Scientist: The target is an HD domain-containing protein from Gammaproteobacteria: DQYRHLAEDPLCIELALWAHDVIYDPRASDNEARSADWFAQQFADSILTNSQRARVHELILATIHPHPHTDPDMALLQDIDLSILGADAELYDRYEGWIRQEYKFVPEAGFRKGRSTVLRSFLDQDVIYHTAELRERLEMLARDNLSRALGKLSEG

The starting design is a minibinder: SRRRRRDDDDDDDDEEDRRLRRRLLRRLRRLIARAQRENGDGRLTHATQAEFVEILAEAFTEGTEDLARDFFDEATRIMLREFEYDPAELLRQ

Modelled complex:
Amino acid sequence: DQYRHLAEDPLCIELALWAHDVIYDPRASDNEARSADWFAQQFADSILTNSQRARVHELILATIHPHPHTDPDMALLQDIDLSILGADAELYDRYEGWIRQEYKFVPEAGFRKGRSTVLRSFLDQDVIYHTAELRERLEMLARDNLSRALGKLSEG
Amino acid sequence: SRRRRRDDDDDDDDEEDRRLRRRLLRRLRRLIARAQRENGDGRLTHATQAEFVEILAEAFTEGTEDLARDFFDEATRIMLREFEYDPAELLRQ
Repeated sequence: DQYRHLAEDPLCIELALWAHDVIYDPRASDNEARSADWFAQQFADSILTNSQRARVHELILATIHPHPHTDPDMALLQDIDLSILGADAELYDRYEGWIRQEYKFVPEAGFRKGRSTVLRSFLDQDVIYHTAELRERLEMLARDNLSRALGKLSEG
Repeated sequence: SRRRRRDDDDDDDDEEDRRLRRRLLRRLRRLIARAQRENGDGRLTHATQAEFVEILAEAFTEGTEDLARDFFDEATRIMLREFEYDPAELLRQ
């Protein structure tokens, strides 16, 4: 349907984007669920409707894993969450350094293997971005960044 | 009240909105100044992000819908200008 171009509910997408990783422990497997519950607590008395709060909660949980994109706002949120992949090379390379620092508790060999697996999973997809606007702007930059990072991870 | 609709009270509602907006912006600037002292590399930490969301929650709890949405738009532009925002989560999966 052509009534909604990019986002059906941009407020809920933007709130979810900011809140999805407010609770983060790299050793934990439930960070997004805890962030969603924390968001619900913070906005419990707000002017947001019950439907809006439930929607933001749902969108935060959607950041756990990419899924088939039957919901356009979930697809848009997931693409925006991936936008760092398509940053300029200097920013992306700093981002990779920030990731290594966040996972400093993991030995180098394990980190290189795990990170390579994640980066390859993106490159193996036919498209990384499922929103036409973000794909046009970011897809090639992201593939360049991912390929460069994989090369660096292989050099050890 | 934040939810009242009175045509003859527009000046009072405007002033209340302006006071709240100023308070929220001061809170945001204090957050940014503190975060920049603690992080010289421009990174937006999860803790700073959480406090930003708490400021948004105040806006959406104390303000009208229009004020809260306008504040969110302005505050987002400020945050993105002051930090290298990192929206990506895929490595944390």

How does it sit?

Colleague: Its second and third helices cover the target's Trp18 and nearby hydrophobic residues, including Leu11, Trp38 and Phe43. The binder's His46 and Gln49 hydrogen-bond around target Asp21, and its tail loop runs along the surface. All structures and binding effects here are predictions and may be mistaken.

Scientist: How is binding affected by A57S, F72E, E84D and P87A?

Colleague: Positively, in the prediction, so this becomes the incumbent. In the third helix, Glu72 gives up phenylalanine's contact with target Leu15 and Trp18 but forms a salt bridge with target Arg4. Nearby, binder Thr76 gains a hydrogen bond to Trp18. Ser57 and Asp84 largely preserve earlier contacts, while Ala87 settles against target Ile80. No single mutation can take the credit.

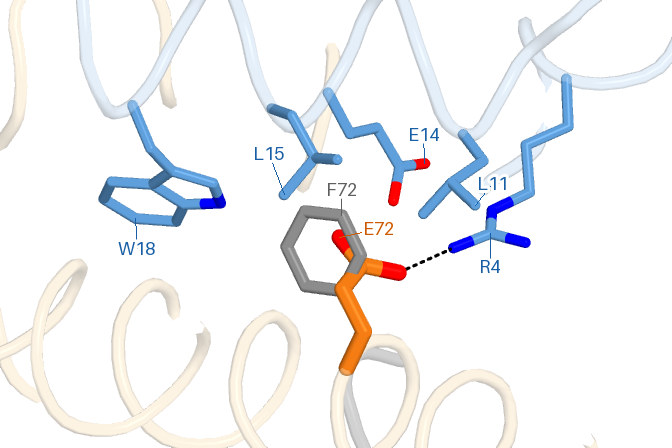
F72E near target Arg4, Leu11, Glu14 and Trp18, with the old side chain gray, the new one orange and target residues blue. Dashes in these pictures mark polar contacts in a single prediction; some don't hold up in repeat predictions, and the text doesn't count them.

Scientist: Do L56M and F60Y undermine what the incumbent does well?

Colleague: No, the variant is predicted to keep pace, and the incumbent stays. In the second helix, Met56 meets target Leu15 and Trp18 more fully than leucine did. Tyr60 loses target Leu11 but holds Phe43, Ile47 and Leu48, while binder Thr76 loses its hydrogen bond. Gains and losses may cancel.

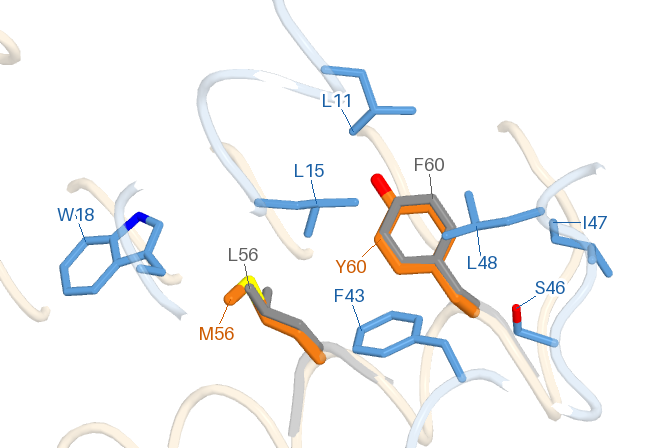
F60Y and L56M beside target Leu11, Leu15, Trp18 and Phe43.

Scientist: Do D10T, A50K, D84N and D86L make this a better binder?

Colleague: Yes, by prediction, and they all carry forward. In the tail, Asp86 sat near the like-charged target Asp21, whereas Leu86 lies against target Ser83, Gly86, Ala87 and Leu138. Trading repulsion for hydrophobic contact plausibly helps, even though Asn84 gives up the salt bridge to target Arg94. Lys50 keeps alanine's partners, and Thr10 is away from the interface.

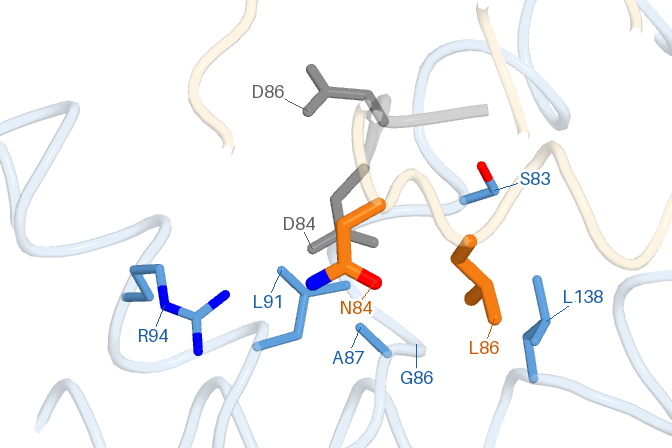
D86L and D84N near target Ser83, Arg94 and Leu138, with the old binder laid onto the new pose.

Scientist: Are R43M, E65K, E89Q and R92A deleterious to binding?

Colleague: Yes, severely so in the model. Loop residue Arg43 lay against target Trp98 and hydrogen-bonded to Gln101, and Glu65 touched target Ile47. None of the replacements makes steady contact. The pose shifts, and binder Asp41 and His46 lose hydrogen bonds too, suggesting that this edge of the interface comes loose.

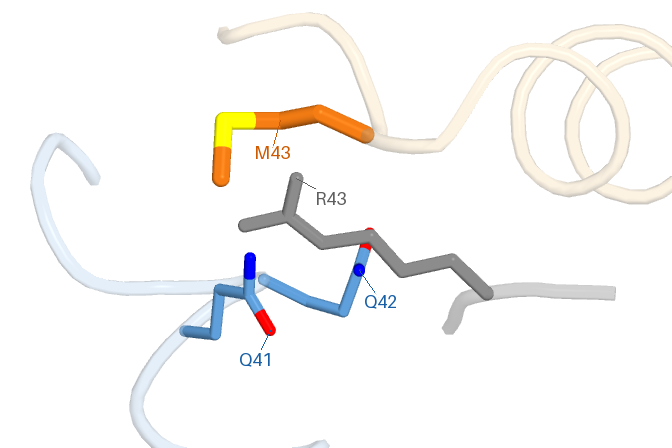
R43M with target Gln41 and Gln42, with the old binder laid onto the new pose.

Scientist: E54F, F60L, E89K and L91Q: keep or toss?

Colleague: Toss; predicted binding worsens. Leu60 loses the ring's contacts with target Leu11 and Phe43, and the pose shifts. Phe54 adds target Gln42, Lys89 pairs with target Asp81, and Gln91 moves from target Tyr3 to Gln2. Those new contacts may not make up for a poorly filled hydrophobic patch.

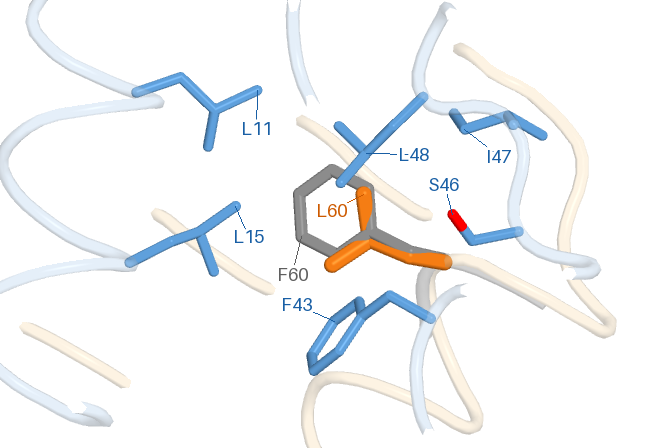
F60L among target Leu11, Phe43, Ile47 and Leu48.

Scientist: What happens to binding with D41F, V53K, T76L and A87S?

Colleague: It is predicted to fall sharply, and the model finds no reliable placement, so I can't describe new contacts. Val53 was nestled among target Trp18, Ala19, Trp38 and Phe43, where a charged lysine should fit badly. Phe41 and Leu76 also lack the polar groups to hydrogen-bond with target Trp98 and Trp18, respectively. Any of these could contribute.

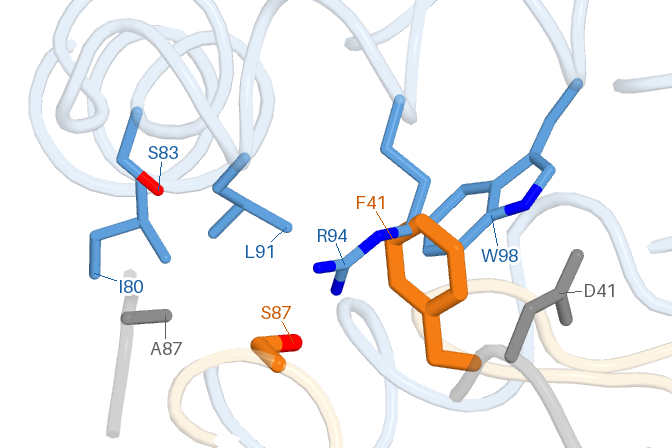
D41F and A87S near target Ile80, Arg94 and Trp98, with the variant laid onto the earlier pose.

Scientist: How do L44V, L86Q, A87Q and L90F affect binding?

Colleague: Negatively, the prediction says. The pose shifts, and none of these loop residues holds a steady contact. Leu44 had touched target Trp18, Leu86 the patch around target Leu138, and Leu90 target Leu134 and Arg137. Polar glutamines and a bulkier ring may unseat the tail.

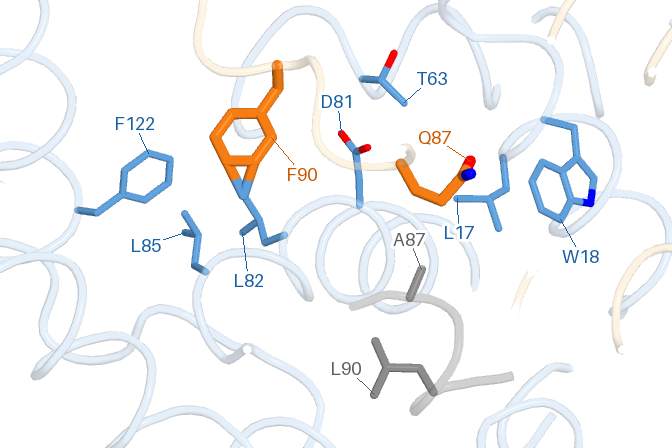
L90F and A87Q with target Leu17, Asp81 and Leu82, with the old binder laid onto the new pose.

Scientist: Do L56Q, E89L, L90Y and L91M undermine the incumbent's strengths?

Colleague: Yes, badly, according to the model. The binder takes a different pose altogether. Gln56 leaves the edge of the hydrophobic patch to bond with the backbone of target Asp21 and Val22. Tyr90 moves to target Arg4, Pro10 and Leu11, and Met91 loses target Tyr3. New hydrogen bonds mean little if the original fit is lost.

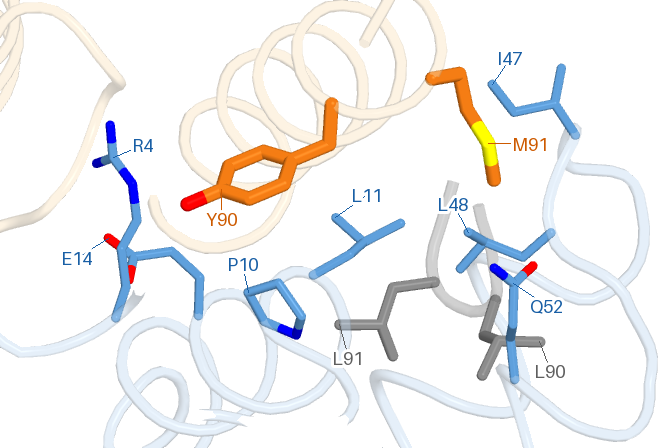
L90Y and L91M near target Arg4, Leu11 and Ile47, with the old binder laid onto the new pose.

Scientist: Do L86P and R92Y make it a better binder?

Colleague: Yes, predicted binding improves, making this the incumbent. Pro86 keeps most of leucine's partners and exchanges target Gly86 for Ile84; its ring may also stiffen the tail. Arg92 had no steady partner, whereas Tyr92 hydrogen-bonds to target Glu14. Binder Tyr85 also comes against target Trp18. Either mutation, or both, could be responsible.

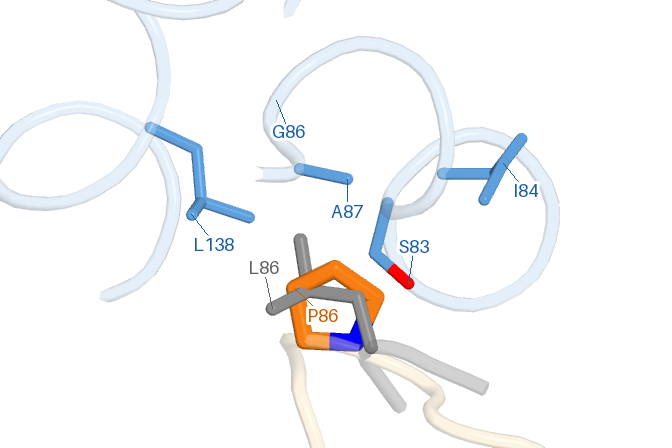
L86P against target Ser83, Ile84, Ala87 and Leu138.

Scientist: Are D41E, E72L, T76K and L90V deleterious?

Colleague: Yes, in the prediction. The longer Glu41 loses aspartate's hydrogen bonds to target Arg94 and Trp98. Leu72 only grazes the target, and the shorter Val90 keeps target Leu134 but loses Glu133 and Arg137. Lys76 trades its bond to target Trp18 for a salt bridge with Glu14, which apparently doesn't compensate.

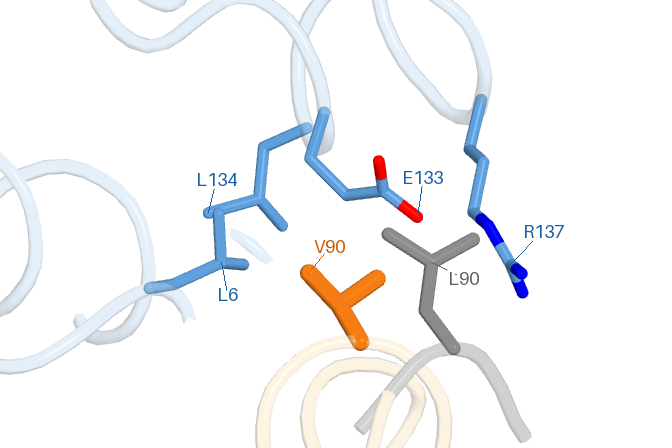
L90V beside target Glu133, Leu134 and Arg137.

Scientist: Keep or toss R43H and E72F?

Colleague: Toss; computed binding worsens. His43 still touches target Trp98. Phe72 regains target Leu15 and Trp18 and removes a like charge beside Glu14, which looks attractive. But binder Thr76 loses its contact with Glu14 and its bond to Trp18. The ring might disturb its neighbor, though the contacts don't clearly explain the drop.

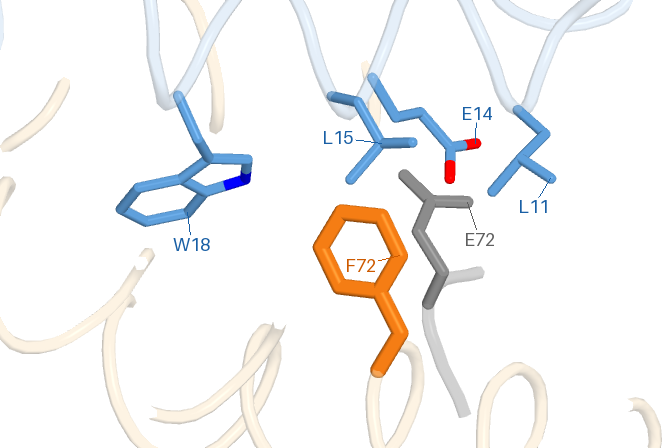
E72F beside target Leu11, Glu14, Leu15 and Trp18.

Scientist: What happens with K50G, E65K, L80A and L90Q?

Colleague: Predicted binding goes down, and the pose shifts. Gly50 hardly reaches target Val22 and Trp38, Ala80 hardly reaches Trp18, and Lys65 only brushes Ile47. Gln90 leaves the patch around target Leu134. Removing side-chain bulk probably loosens the fit, and glycine can also destabilize a helix.

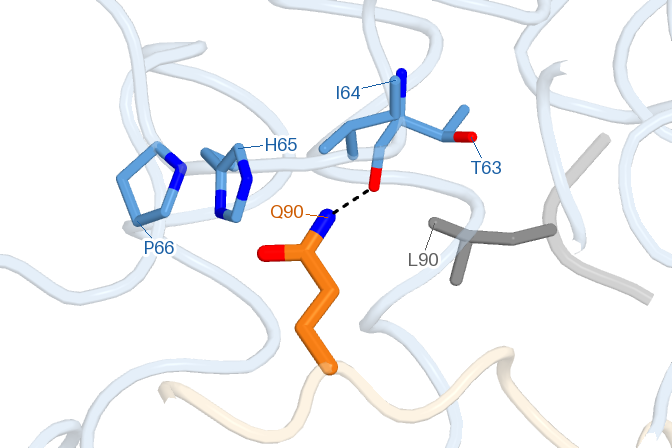
L90Q near target Thr63, His65 and Pro66, with the old binder laid onto the new pose.

Scientist: How is binding affected by P86L and Q93K?

Colleague: Negatively, as modelled. Leu86 loses proline's contact with target Ile84. At the tail's tip, Gln93 only skimmed the target, whereas Lys93 puts a positive charge near target Arg137. Repulsion, a floppier tail or both could explain it.

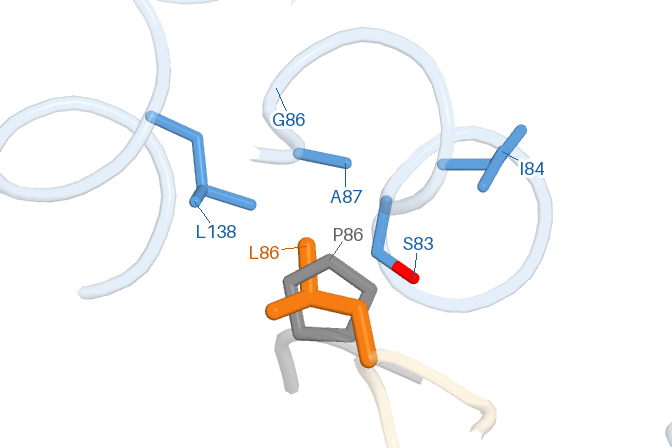
P86L against target Ser83, Ile84, Ala87 and Leu138.

Scientist: Do R43K and P86A undermine the incumbent?

Colleague: Yes, they are predicted to. Lys43 stays against target Trp98, but Ala86 keeps only target Ala87, losing Ser83, Ile84 and Leu138. Alanine is probably too small for that patch, although the lysine may share the blame.

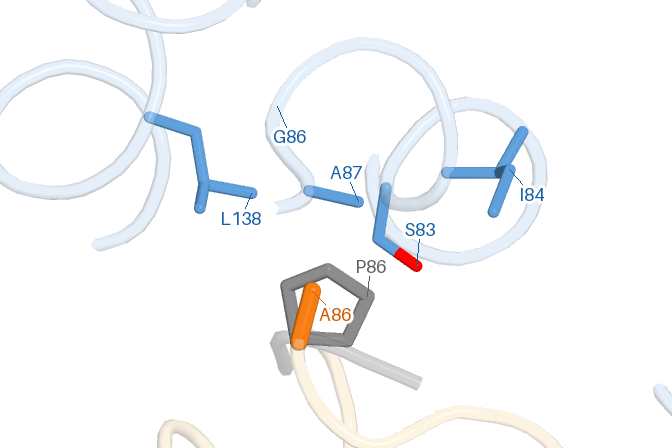
P86A beside target Ser83, Ile84, Ala87 and Leu138.

Scientist: Do Q49K and E72L make a better binder?

Colleague: No, a worse one by prediction. In the second helix, Gln49 hydrogen-bonded to target Asp21 and the backbone of Leu17 and Trp18. Lys49 offers only a salt bridge to Asp21, perhaps a poor substitute for the amide's network. Leu72 also trades target Leu11 and Glu14 for Leu15.

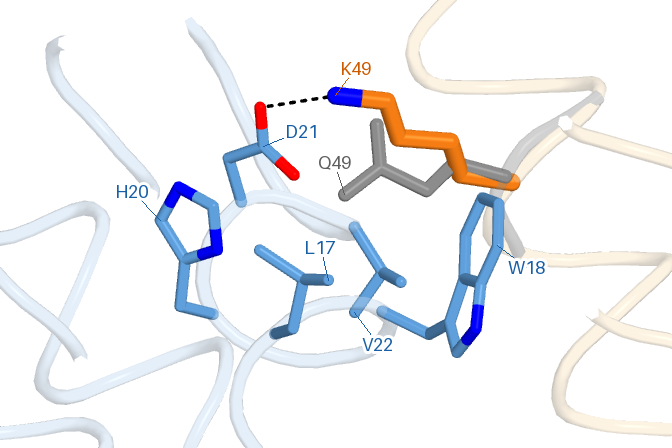
Q49K near target Leu17, Trp18 and Asp21.

Scientist: Are R43Y, V53T, L80A and L90F deleterious?

Colleague: Yes, the model says so. Thr53 bonds to the backbone of target Trp18 but loses valine's packing against that residue and Ala19. Ala80 also loses Trp18, and Phe90 moves to target Leu138. Tyr43 gains a hydrogen bond to target Glu102, but the lost hydrophobic contact probably matters more.

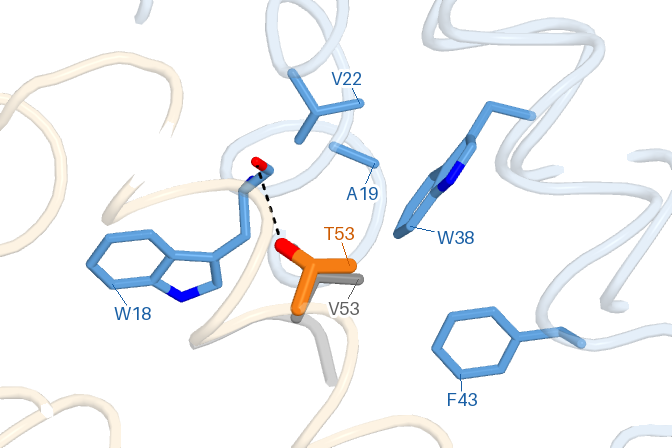
V53T among target Trp18, Ala19, Trp38 and Phe43.

Scientist: Which design comes out best overall?

Colleague: The incumbent from round nine, predicted to bind far better than the start, with a confidently modelled interface. It carries D10T, A50K, A57S, F72E, D84N, D86P, P87A and R92Y.

Its sequence is: SRRRRRDDDTDDDDEEDRRLRRRLLRRLRRLIARAQRENGDGRLTHATQKEFVEILSEAFTEGTEDLARDFEDEATRIMLREFNYPAAELLYQ

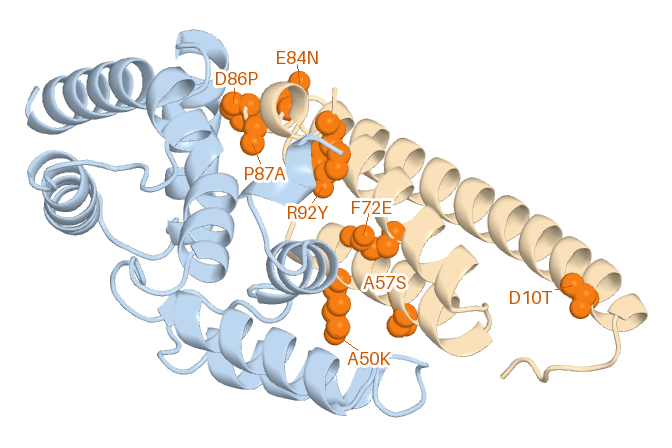
The final complex, with the target pale blue, the binder pale orange and side chains that differ from the start as orange spheres.

Scientist: So what does this target want from a binder?

Colleague: Mutations came in groups, so single-position lessons are inferences. The predictions favor hydrophobic cover over target Trp18 and its neighbors, from binder Phe52, Val53, Met79 and Leu80, with an aromatic ring at 60. Around that core they favor well-fitted polar side chains: Asp41 and Arg43 at target Trp98, His46 and Gln49 at Asp21, and Glu72, Thr76 and Tyr92 near Glu14. In the binder's tail, they favor proline at 86 and leucine at 90, against the target surface from Ser83 to Ala87 and around Leu134.

They disfavor polar or charged residues at binder position 53, smaller side chains at 60, 80 or 86, and a positive tail tip near target Arg137. Above all, they disfavor giving up snug packing or a hydrogen-bond network for an isolated salt bridge.